Interviewer: The target is the omega subunit of a bacterial DNA-directed RNA polymerase, or possibly one domain of it, with this sequence: MVCLDEVTPVIKPTLEELLDQVENKYALVIATAKRARQVKDGSLPMVDIDSANPVTVALEEIATGKIRVEE
The binder is a nanobody, and it starts out as: DVQLVESGGGSVQAGGSLRLSCAASGRTFSKLAMAWFRQAPGKEREFVVAIRISRGTTSYADSVKGRFTISVDNAKDTVYLQMNSLKPEDTAVYYCAAGSFLSSREDYYFYWGLGTQVTVSS

Co-folded model of the target and the binder:
């Protein structure tokens, strides 16, 4: 019997995936680290995802436009 | 902010062609990822194609590869969707969308047009 999940998991962004899409890679890395630190320190996520990992949360926020990457 | 206006929709017989346009206005066009999504009646909206404007990098849904082509006119801040070999299952409202990163996920896109109807008859 195949007991596959009937819900396809949402593919979460990776840092590598987003870095491949930007001109200023340092700005993206810094923004990700800064936001991940804020989340780890208790700031509320701006996204509703099935992960408590602060880096994963930050990447989701950046990818979906909740966090602006500044140069 | 970015405003998106689609045009070019209409009715066509199976096997025919249409070209959709999406004119973007507002912020820097070259920094956008732009996409087309479509929604048939009673179905979930689905990914069709996306392009990273600055790089020209594209990603197509398997169901449209070889038939649909996205292109860009940077002078007019406009993307086009050339749709060839149309099938009745391509009938849908087509939405232009824009965001910061290229993806098949619709929640990457935070600017959306109102959509344009495409109808393909047998």
């Amino acid at each position: 019997m195949v007991c596959l999940d009937e819900v396809t998991p949402v593919i979460k962004p990776t840092l590598e995936e987003l870095l491949d899409q930007v001109e200023n890679k340092y700005a993206l890395v810094i923004a990700t680290a800064k936001r991940a630190r804020q989340v780890k320190d208790g700031s509320l996520p701006m996204v509703d995802i099935d992960s408590a990992n602060p880096v994963t949360v930050a990447l989701e926020e950046i990818a979906t436009g909740k966090i602006r990457v500044e140069e | 902010d970015v405003q998106l206006v689609e045009s070019g929709g209409g009715s066509v017989q199976a096997g025919g062609s249409l070209r959709l346009s999406c004119a973007a206005s507002g912020r820097t066009f070259s920094k956008l990822a732009m996409a087309w999504f479509r929604q048939a009646p009673g179905k979930e909206r689905e990914f069709v194609v996306a392009i990273r404007i600055s790089r020209g990098t594209t990603s197509y849904a398997d169901s449209v590869k070889g038939r649909f082509t996205i292109s860009v006119d940077n002078a007019k801040d406009t993307v086009y969707l050339q749709m060839n070999s149309l099938k009745p299952e391509d009938t849908a409202v087509y939405y232009c969308a824009a965001g910061s990163f290229l993806s098949s996920r619709e929640d990457y896109y935070f600017y959306w047009g109102l959509g344009t109807q495409v109808t393909v008859s047998s």

Designer: Every structure and every binding outcome we discuss here comes from computation, and none has been measured.

Interviewer: What would you expect if L102->S, in CDR3, were applied to the binder and then tested against the target?

Designer: Expect roughly unchanged binding, going by the prediction, so the template stays as it is. Residues here are simply counted along each chain. L102 uses its backbone to hydrogen-bond the target's Q21, and S102 keeps that bond. The serine side chain is modelled adding another hydrogen bond to Q21. My inference is that the backbone does the main work here, which would let a small polar side chain stand in for a greasy one.

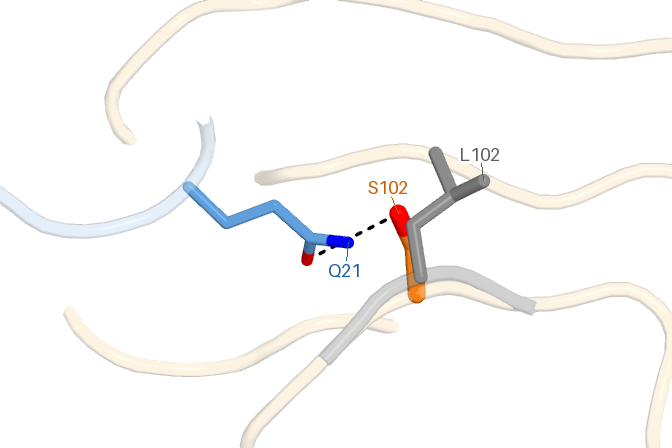
L102->S beside the target's Q21, with the old side chain in gray, the new one in orange and the target in blue. Throughout, dashed lines are the polar contacts of just the one model drawn; the text goes by what most predictions agree on, which may be fewer bonds.

Interviewer: Is binding to the target preserved in the variant carrying R105->Y and Y108->N, both in CDR3?

Designer: No, it's predicted to be greatly reduced, and the template is kept. In the template, R105 lies against the target's V10, hydrogen-bonds the backbone of I11 through its side chain, and forms a salt bridge with E60. Y108 rests on A63. With both replacements, the model can't place the binder reliably, so there are no new contacts to read. Tyrosine has no positive charge to offer E60, which probably hurts, but the two changes come together and their shares can't be separated.

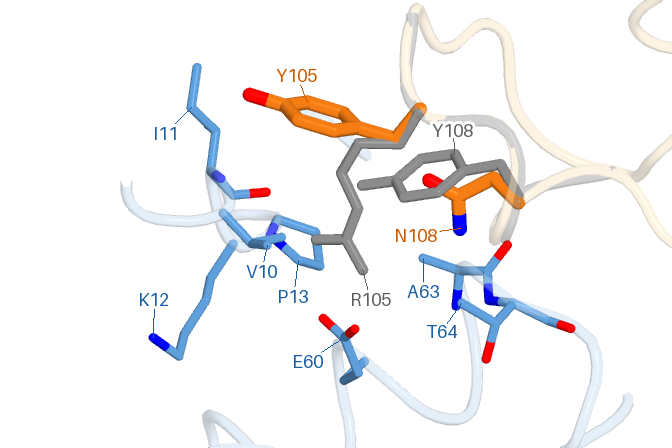
R105->Y and Y108->N, laid onto the earlier design's pose, near the target's V10, I11, E60 and A63.

Interviewer: Is this binder a worse binder after D107->T, also in CDR3, than the template is?

Designer: Yes, it's predicted to bind worse, so D107 stays. The contacts don't explain this one. D107 sits near the target's E60, and two negative charges should repel each other, so neutral threonine might have looked like a relief. Instead the modelled pose becomes unreliable. The aspartate seems to be worth something that its listed contact doesn't show.

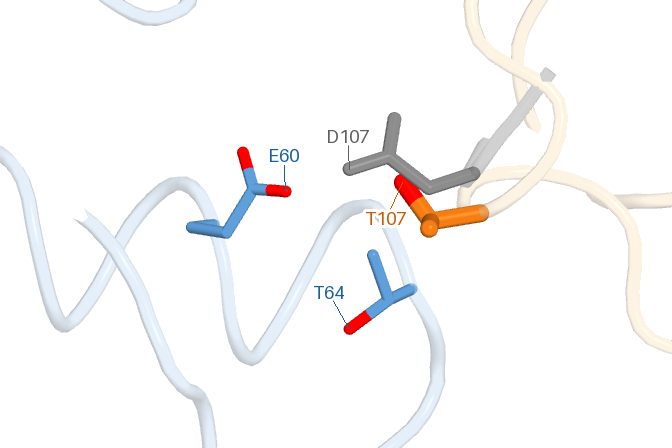
D107->T near the target's E60 and T64.

Interviewer: Following F101->S and Y108->L, how does the binder compare with the template in its binding to the target?

Designer: It's predicted to bind far worse than the template, which carries on unchanged. F101 has the broadest contact in CDR3, lying against the target's L18, Q21, V22, I62 and A63, while Y108 touches A63. After the change, neither new residue has a dependable position. Serine is small and polar, a likely poor substitute for a ring on a mostly nonpolar surface. Still, Y108 changes too, so the drop can't be pinned on F101 alone.

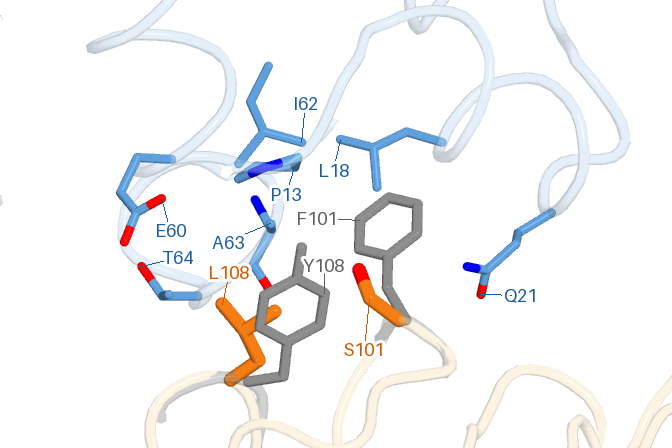
F101->S and Y108->L, laid onto the earlier design's pose, near the target's L18, Q21, I62 and A63.

Interviewer: I'm worried R52->L, in CDR2, might wreck binding. Should I be?

Designer: No, the prediction is that it enhances binding, and L52 becomes part of the template. R52 reaches the backbone of the target's Q21 with a side-chain hydrogen bond. L52 gives that up and lies against Q21 instead. Nearby, the binder's R55 now comes close to the target's K25, a pairing of like charges that shouldn't help by itself. A plausible reading is that R52 had no acidic partner for its charge, so an uncharged side chain costs less to bury.

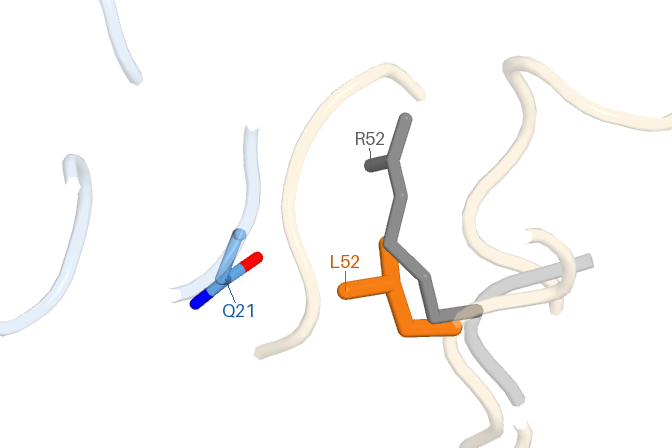
R52->L beside the target's Q21.

Interviewer: Can I order R105->M without worrying about losing binding?

Designer: No, binding is predicted to drop sharply, and R105 is retained. This time position 105 changes alone. In the current template, R105 hydrogen-bonds the backbone of the target's I11 and pairs its charge with E60. Methionine is long but uncharged, so it can't make that salt bridge, and the model loses a reliable pose. Losing the charge is the likeliest reason.

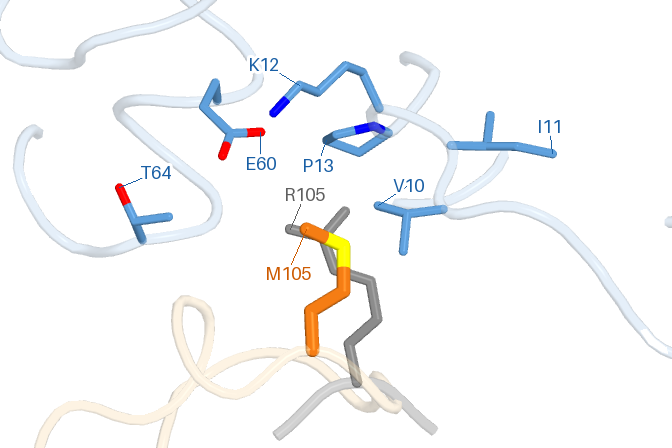
R105->M near the target's V10, I11 and E60.

Interviewer: What would you expect if M34->R, in CDR1, and L52->R, in CDR2, were applied to the binder and then tested against the target?

Designer: Expect weaker binding, by the prediction, so neither is carried forward. Position 34 has no lasting contact with the target before or after. R52 regains its side-chain hydrogen bond to the backbone of Q21 and still lies against that residue, but the binder's R55 loses its hydrogen bond to the backbone of the target's D20. The earlier R52->L result suggests that restoring arginine at 52 accounts for at least some of the loss. What M34->R adds isn't isolated.

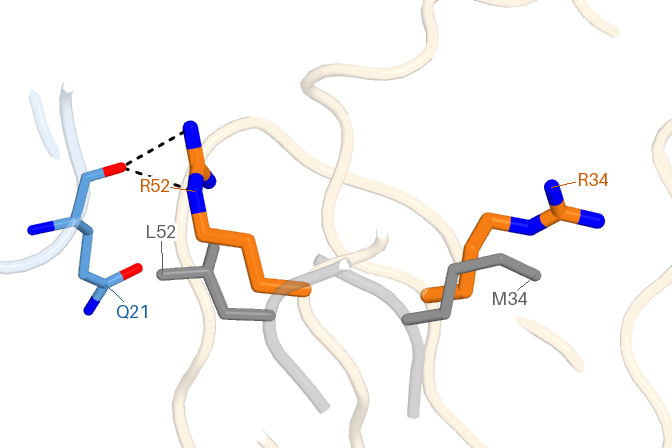
M34->R and L52->R, with the target's Q21.

Interviewer: Is binding to the target preserved in the L52->F variant?

Designer: No, it's predicted to be much reduced, and L52 stays in the template. L52 lies against the target's Q21, while F52 has no placement the model can stand behind. Phenylalanine is also nonpolar, so greasiness alone isn't enough. Its larger, flat ring may simply fit this spot poorly, though that's only an inference.

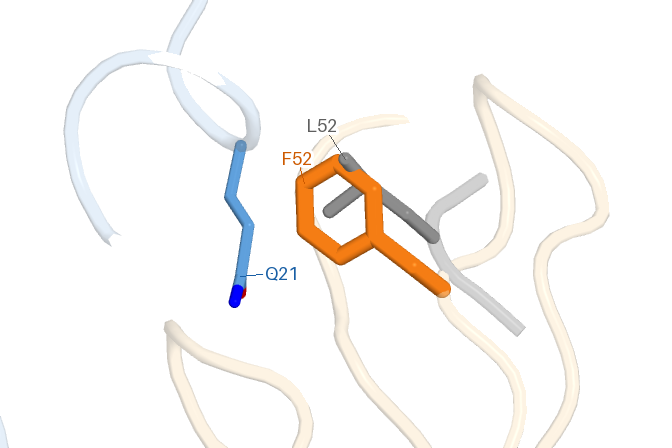
L52->F beside the target's Q21.

Interviewer: Is this binder a worse binder after S54->G, in CDR2, and F101->L, in CDR3, than the template is?

Designer: Yes, it's predicted to bind far worse, and the template keeps both original residues. S54 only grazes the target's Q21, whereas F101 covers L18, Q21, V22, I62 and A63. Neither replacement can be placed with confidence. Leucine is nonpolar but smaller than phenylalanine and has no ring, so lost coverage is a reasonable suspicion. This variant alone can't separate that from the effect of S54->G.

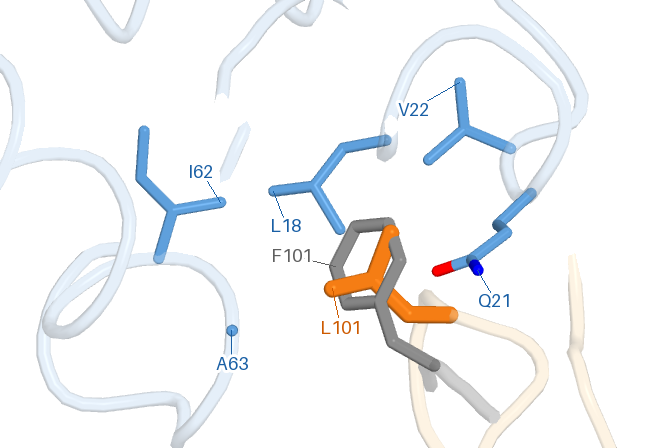
F101->L, from the variant that also carries S54->G, near the target's L18, Q21, V22, I62 and A63.

Interviewer: Following F101->L and R105->N, how does the binder compare with the template in its binding to the target?

Designer: It's predicted to bind far worse than the template, so both replacements are dropped. Two established contacts are at stake: F101 against the nonpolar patch around the target's L18 and I62, and R105 with its salt bridge to E60 and its bond to the backbone of I11. Asparagine is polar but neutral, so the salt bridge can't survive. The modelled pose is unreliable, and the two effects can't be told apart here.

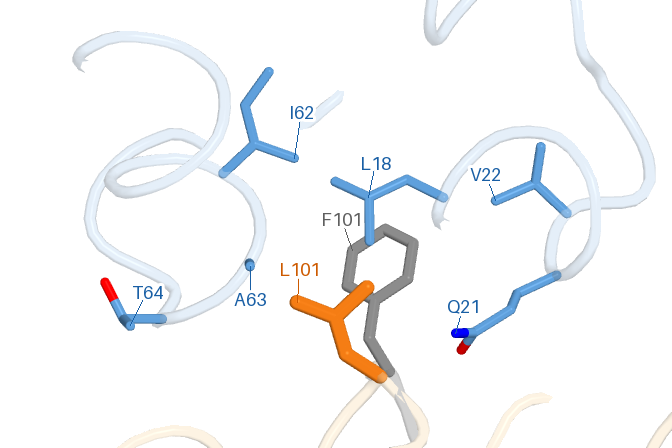
F101->L, from the variant that also carries R105->N, laid onto the earlier design's pose near the target's L18, Q21, V22, I62 and A63.

Interviewer: I'm worried S59->N, in CDR2, and S100->N, in CDR3, might wreck binding. Should I be?

Designer: No, together they're predicted to enhance binding, and both join the template. The contacts don't say why. Neither serine has a steady contact with the target, and neither asparagine gains one. Any benefit would have to be indirect, and the pair doesn't reveal whether one replacement or both matter.

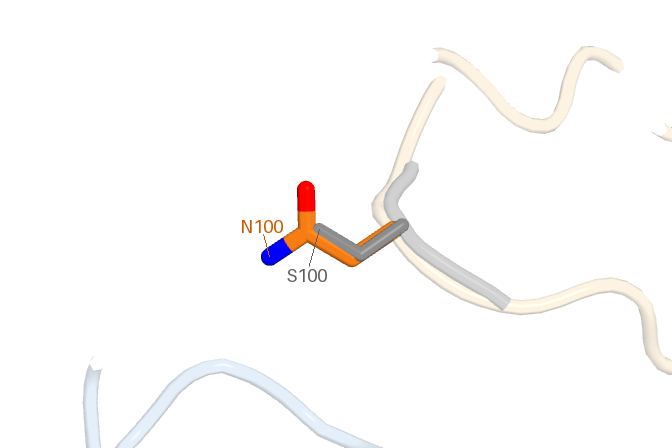
S100->N, from the variant that also carries S59->N, with no target residue close enough to be drawn.

Interviewer: Can I order F101->L, on its own this time, without worrying about losing binding?

Designer: No, binding is predicted to fall heavily, and F101 stays. With nothing else changed, leucine still costs the model its dependable pose. F101 normally spreads over the target's L18, Q21, V22, I62 and A63. Because leucine is also nonpolar, the likely shortfall is in size or aromatic character. It also shows that F101->L is enough by itself to do serious predicted damage, which bears on the two earlier pairs that contained it.

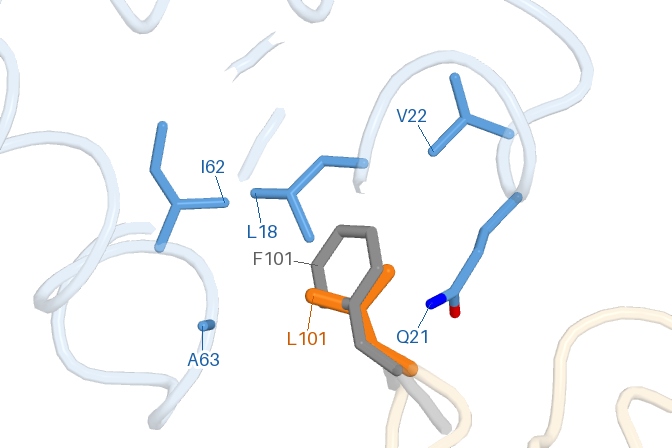
F101->L alone, near the target's L18, Q21, V22, I62 and A63.

Interviewer: What would you expect if F101->Y and L102->F were applied to the binder and then tested against the target?

Designer: Expect much weaker binding, according to the prediction, and the template is unchanged. Tyrosine keeps the ring but adds a polar hydroxyl, which may sit badly among the target's L18, V22, I62 and A63. L102's backbone bond to Q21 is no longer seen in a trustworthy pose either. Since the neighbors change together, the blame can't be divided.

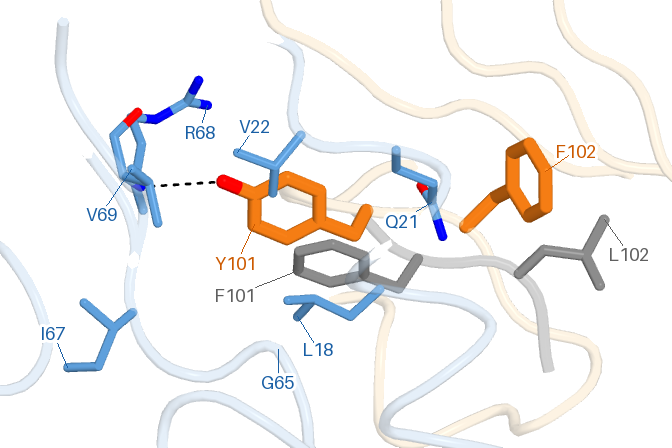
F101->Y and L102->F near the target's L18, Q21, V22 and I67.

Interviewer: Is binding to the target preserved in the variant with F101->W and D107->Y?

Designer: No, it's predicted to be far weaker, and neither replacement is kept. Tryptophan is aromatic and larger than phenylalanine, so it may be too big for the space F101 fills. D107->Y also removes the negative charge near the target's E60, and D107->T alone was already predicted to hurt. With no confident placement for either new side chain, the two contributions remain tangled.

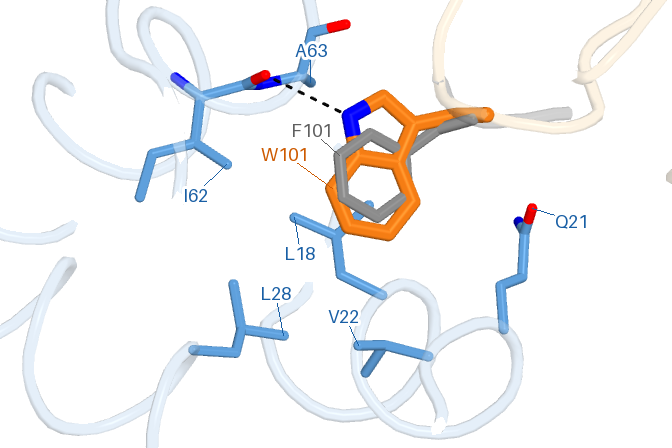
F101->W, from the variant that also carries D107->Y, near the target's L18, Q21, V22, L28, I62 and A63.

Interviewer: Is this binder a worse binder after F110->M, toward the end of CDR3, than the template is?

Designer: No, it's predicted to bind far better, and M110 enters the template. The contact list doesn't account for so large a gain: F110 touches the target's T64 and G65, while M110 keeps only G65. Perhaps a bulky ring is awkward here and a slimmer, more flexible side chain settles more easily, but that's a guess from size.

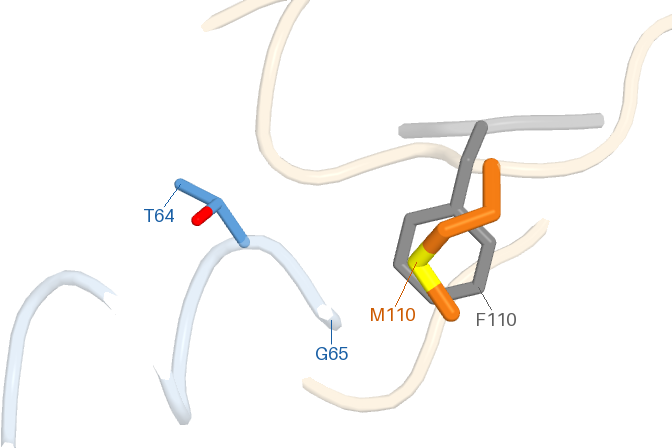
F110->M near the target's T64 and G65.

Interviewer: Following L52->F, tried again on the updated template, how does the binder compare with the template in its binding to the target?

Designer: It's predicted to bind far worse than the template, so L52 remains. This time F52 does have a modelled position, against the target's Q21, just where L52 rests. The listed contact is therefore the same, and it doesn't explain the drop. Ring size remains a possible cause, but the contacts don't prove it.

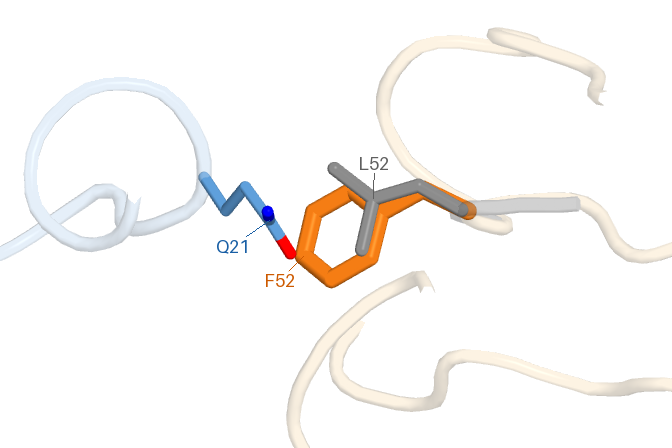
L52->F on the updated template, beside the target's Q21.

Interviewer: I'm worried M110->N might wreck binding. Should I be?

Designer: No, it's predicted to leave binding about where it was, though with no gain the template keeps M110. Methionine's contact with the target's G65 gives way to a side-chain hydrogen bond from N110 to the backbone of T64. One kind of contact seems to make up for the other, so this spot apparently tolerates a polar side chain as well as a nonpolar one.

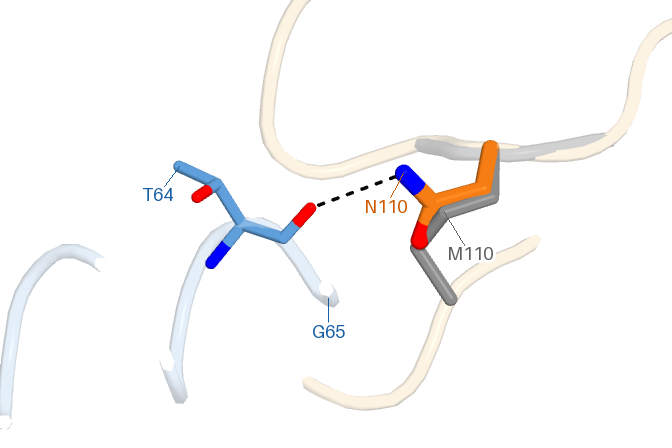
M110->N near the target's T64 and G65.

Interviewer: Can I order F101->I without worrying about losing binding?

Designer: No, binding is predicted to drop severely, and F101 is kept. Isoleucine is nonpolar, but like leucine it is smaller and has no ring. The model again loses a reliable pose, which fits the idea that the patch around the target's L18, V22, I62 and A63 needs more than greasiness.

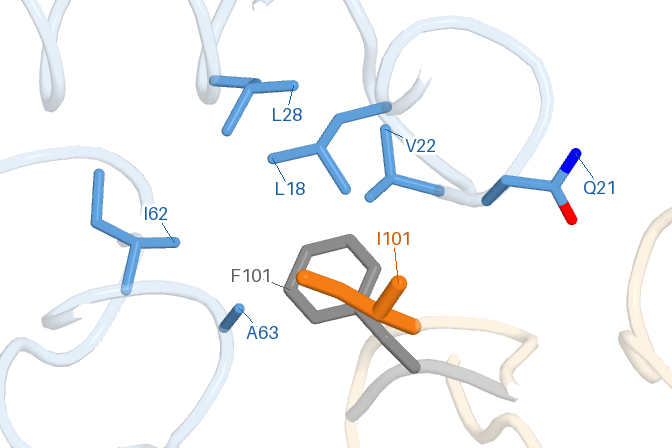
F101->I near the target's L18, Q21, V22, L28, I62 and A63.

Interviewer: So which design ends up on top?

Designer: The template as it now stands, with R52->L, S59->N, S100->N and F110->M. It's predicted to bind far better than the starting nanobody, with a confident modelled interface. That model also shows the binder's K31 in a salt bridge with the target's E71, and R55 hydrogen-bonding the backbones of D20 and V22. The full sequence is: DVQLVESGGGSVQAGGSLRLSCAASGRTFSKLAMAWFRQAPGKEREFVVAILISRGTTNYADSVKGRFTISVDNAKDTVYLQMNSLKPEDTAVYYCAAGNFLSSREDYYMYWGLGTQVTVSS

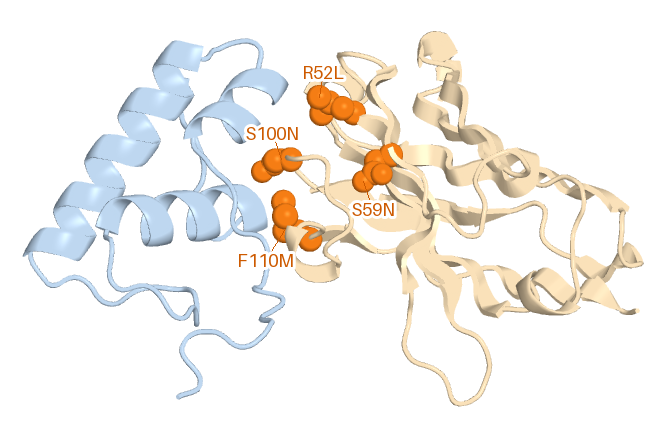
The whole final complex, with the target in pale blue, the binder in pale orange and the side chains that differ from the start as orange spheres.

Interviewer: What does this target want from a binder?

Designer: Above all, the predictions favor phenylalanine at 101, set against the target's L18, Q21, V22, I62 and A63. Leucine and isoleucine each fail there alone. Serine, tyrosine and tryptophan fail too, but always alongside another change, so the case against them is less clean.

At 105, they favor arginine, whose positive charge answers the target's E60 and whose side chain also holds the backbone of I11. Methionine alone is predicted to be very costly, while tyrosine and asparagine were only seen in losing pairs.

At 52, a modest nonpolar side chain such as leucine looks best against Q21. Arginine is predicted to be weaker, and phenylalanine much weaker. At 110, methionine is favored over phenylalanine, and asparagine does about as well as methionine, so a large ring is the thing to avoid.

At 102, the backbone bond to Q21 seems to matter more than the side chain, since serine is tolerated. Phenylalanine there is unresolved. Keep D107 despite its closeness to E60, because threonine is predicted to hurt for reasons the contacts don't show. Y108, which touches A63 and T64, is best left alone, though its replacements were never tested singly.

Finally, asparagines at 59 and 100 are favored as a pair, without any visible contact to explain them. So the contacts are a useful guide to this interface, but not a complete one.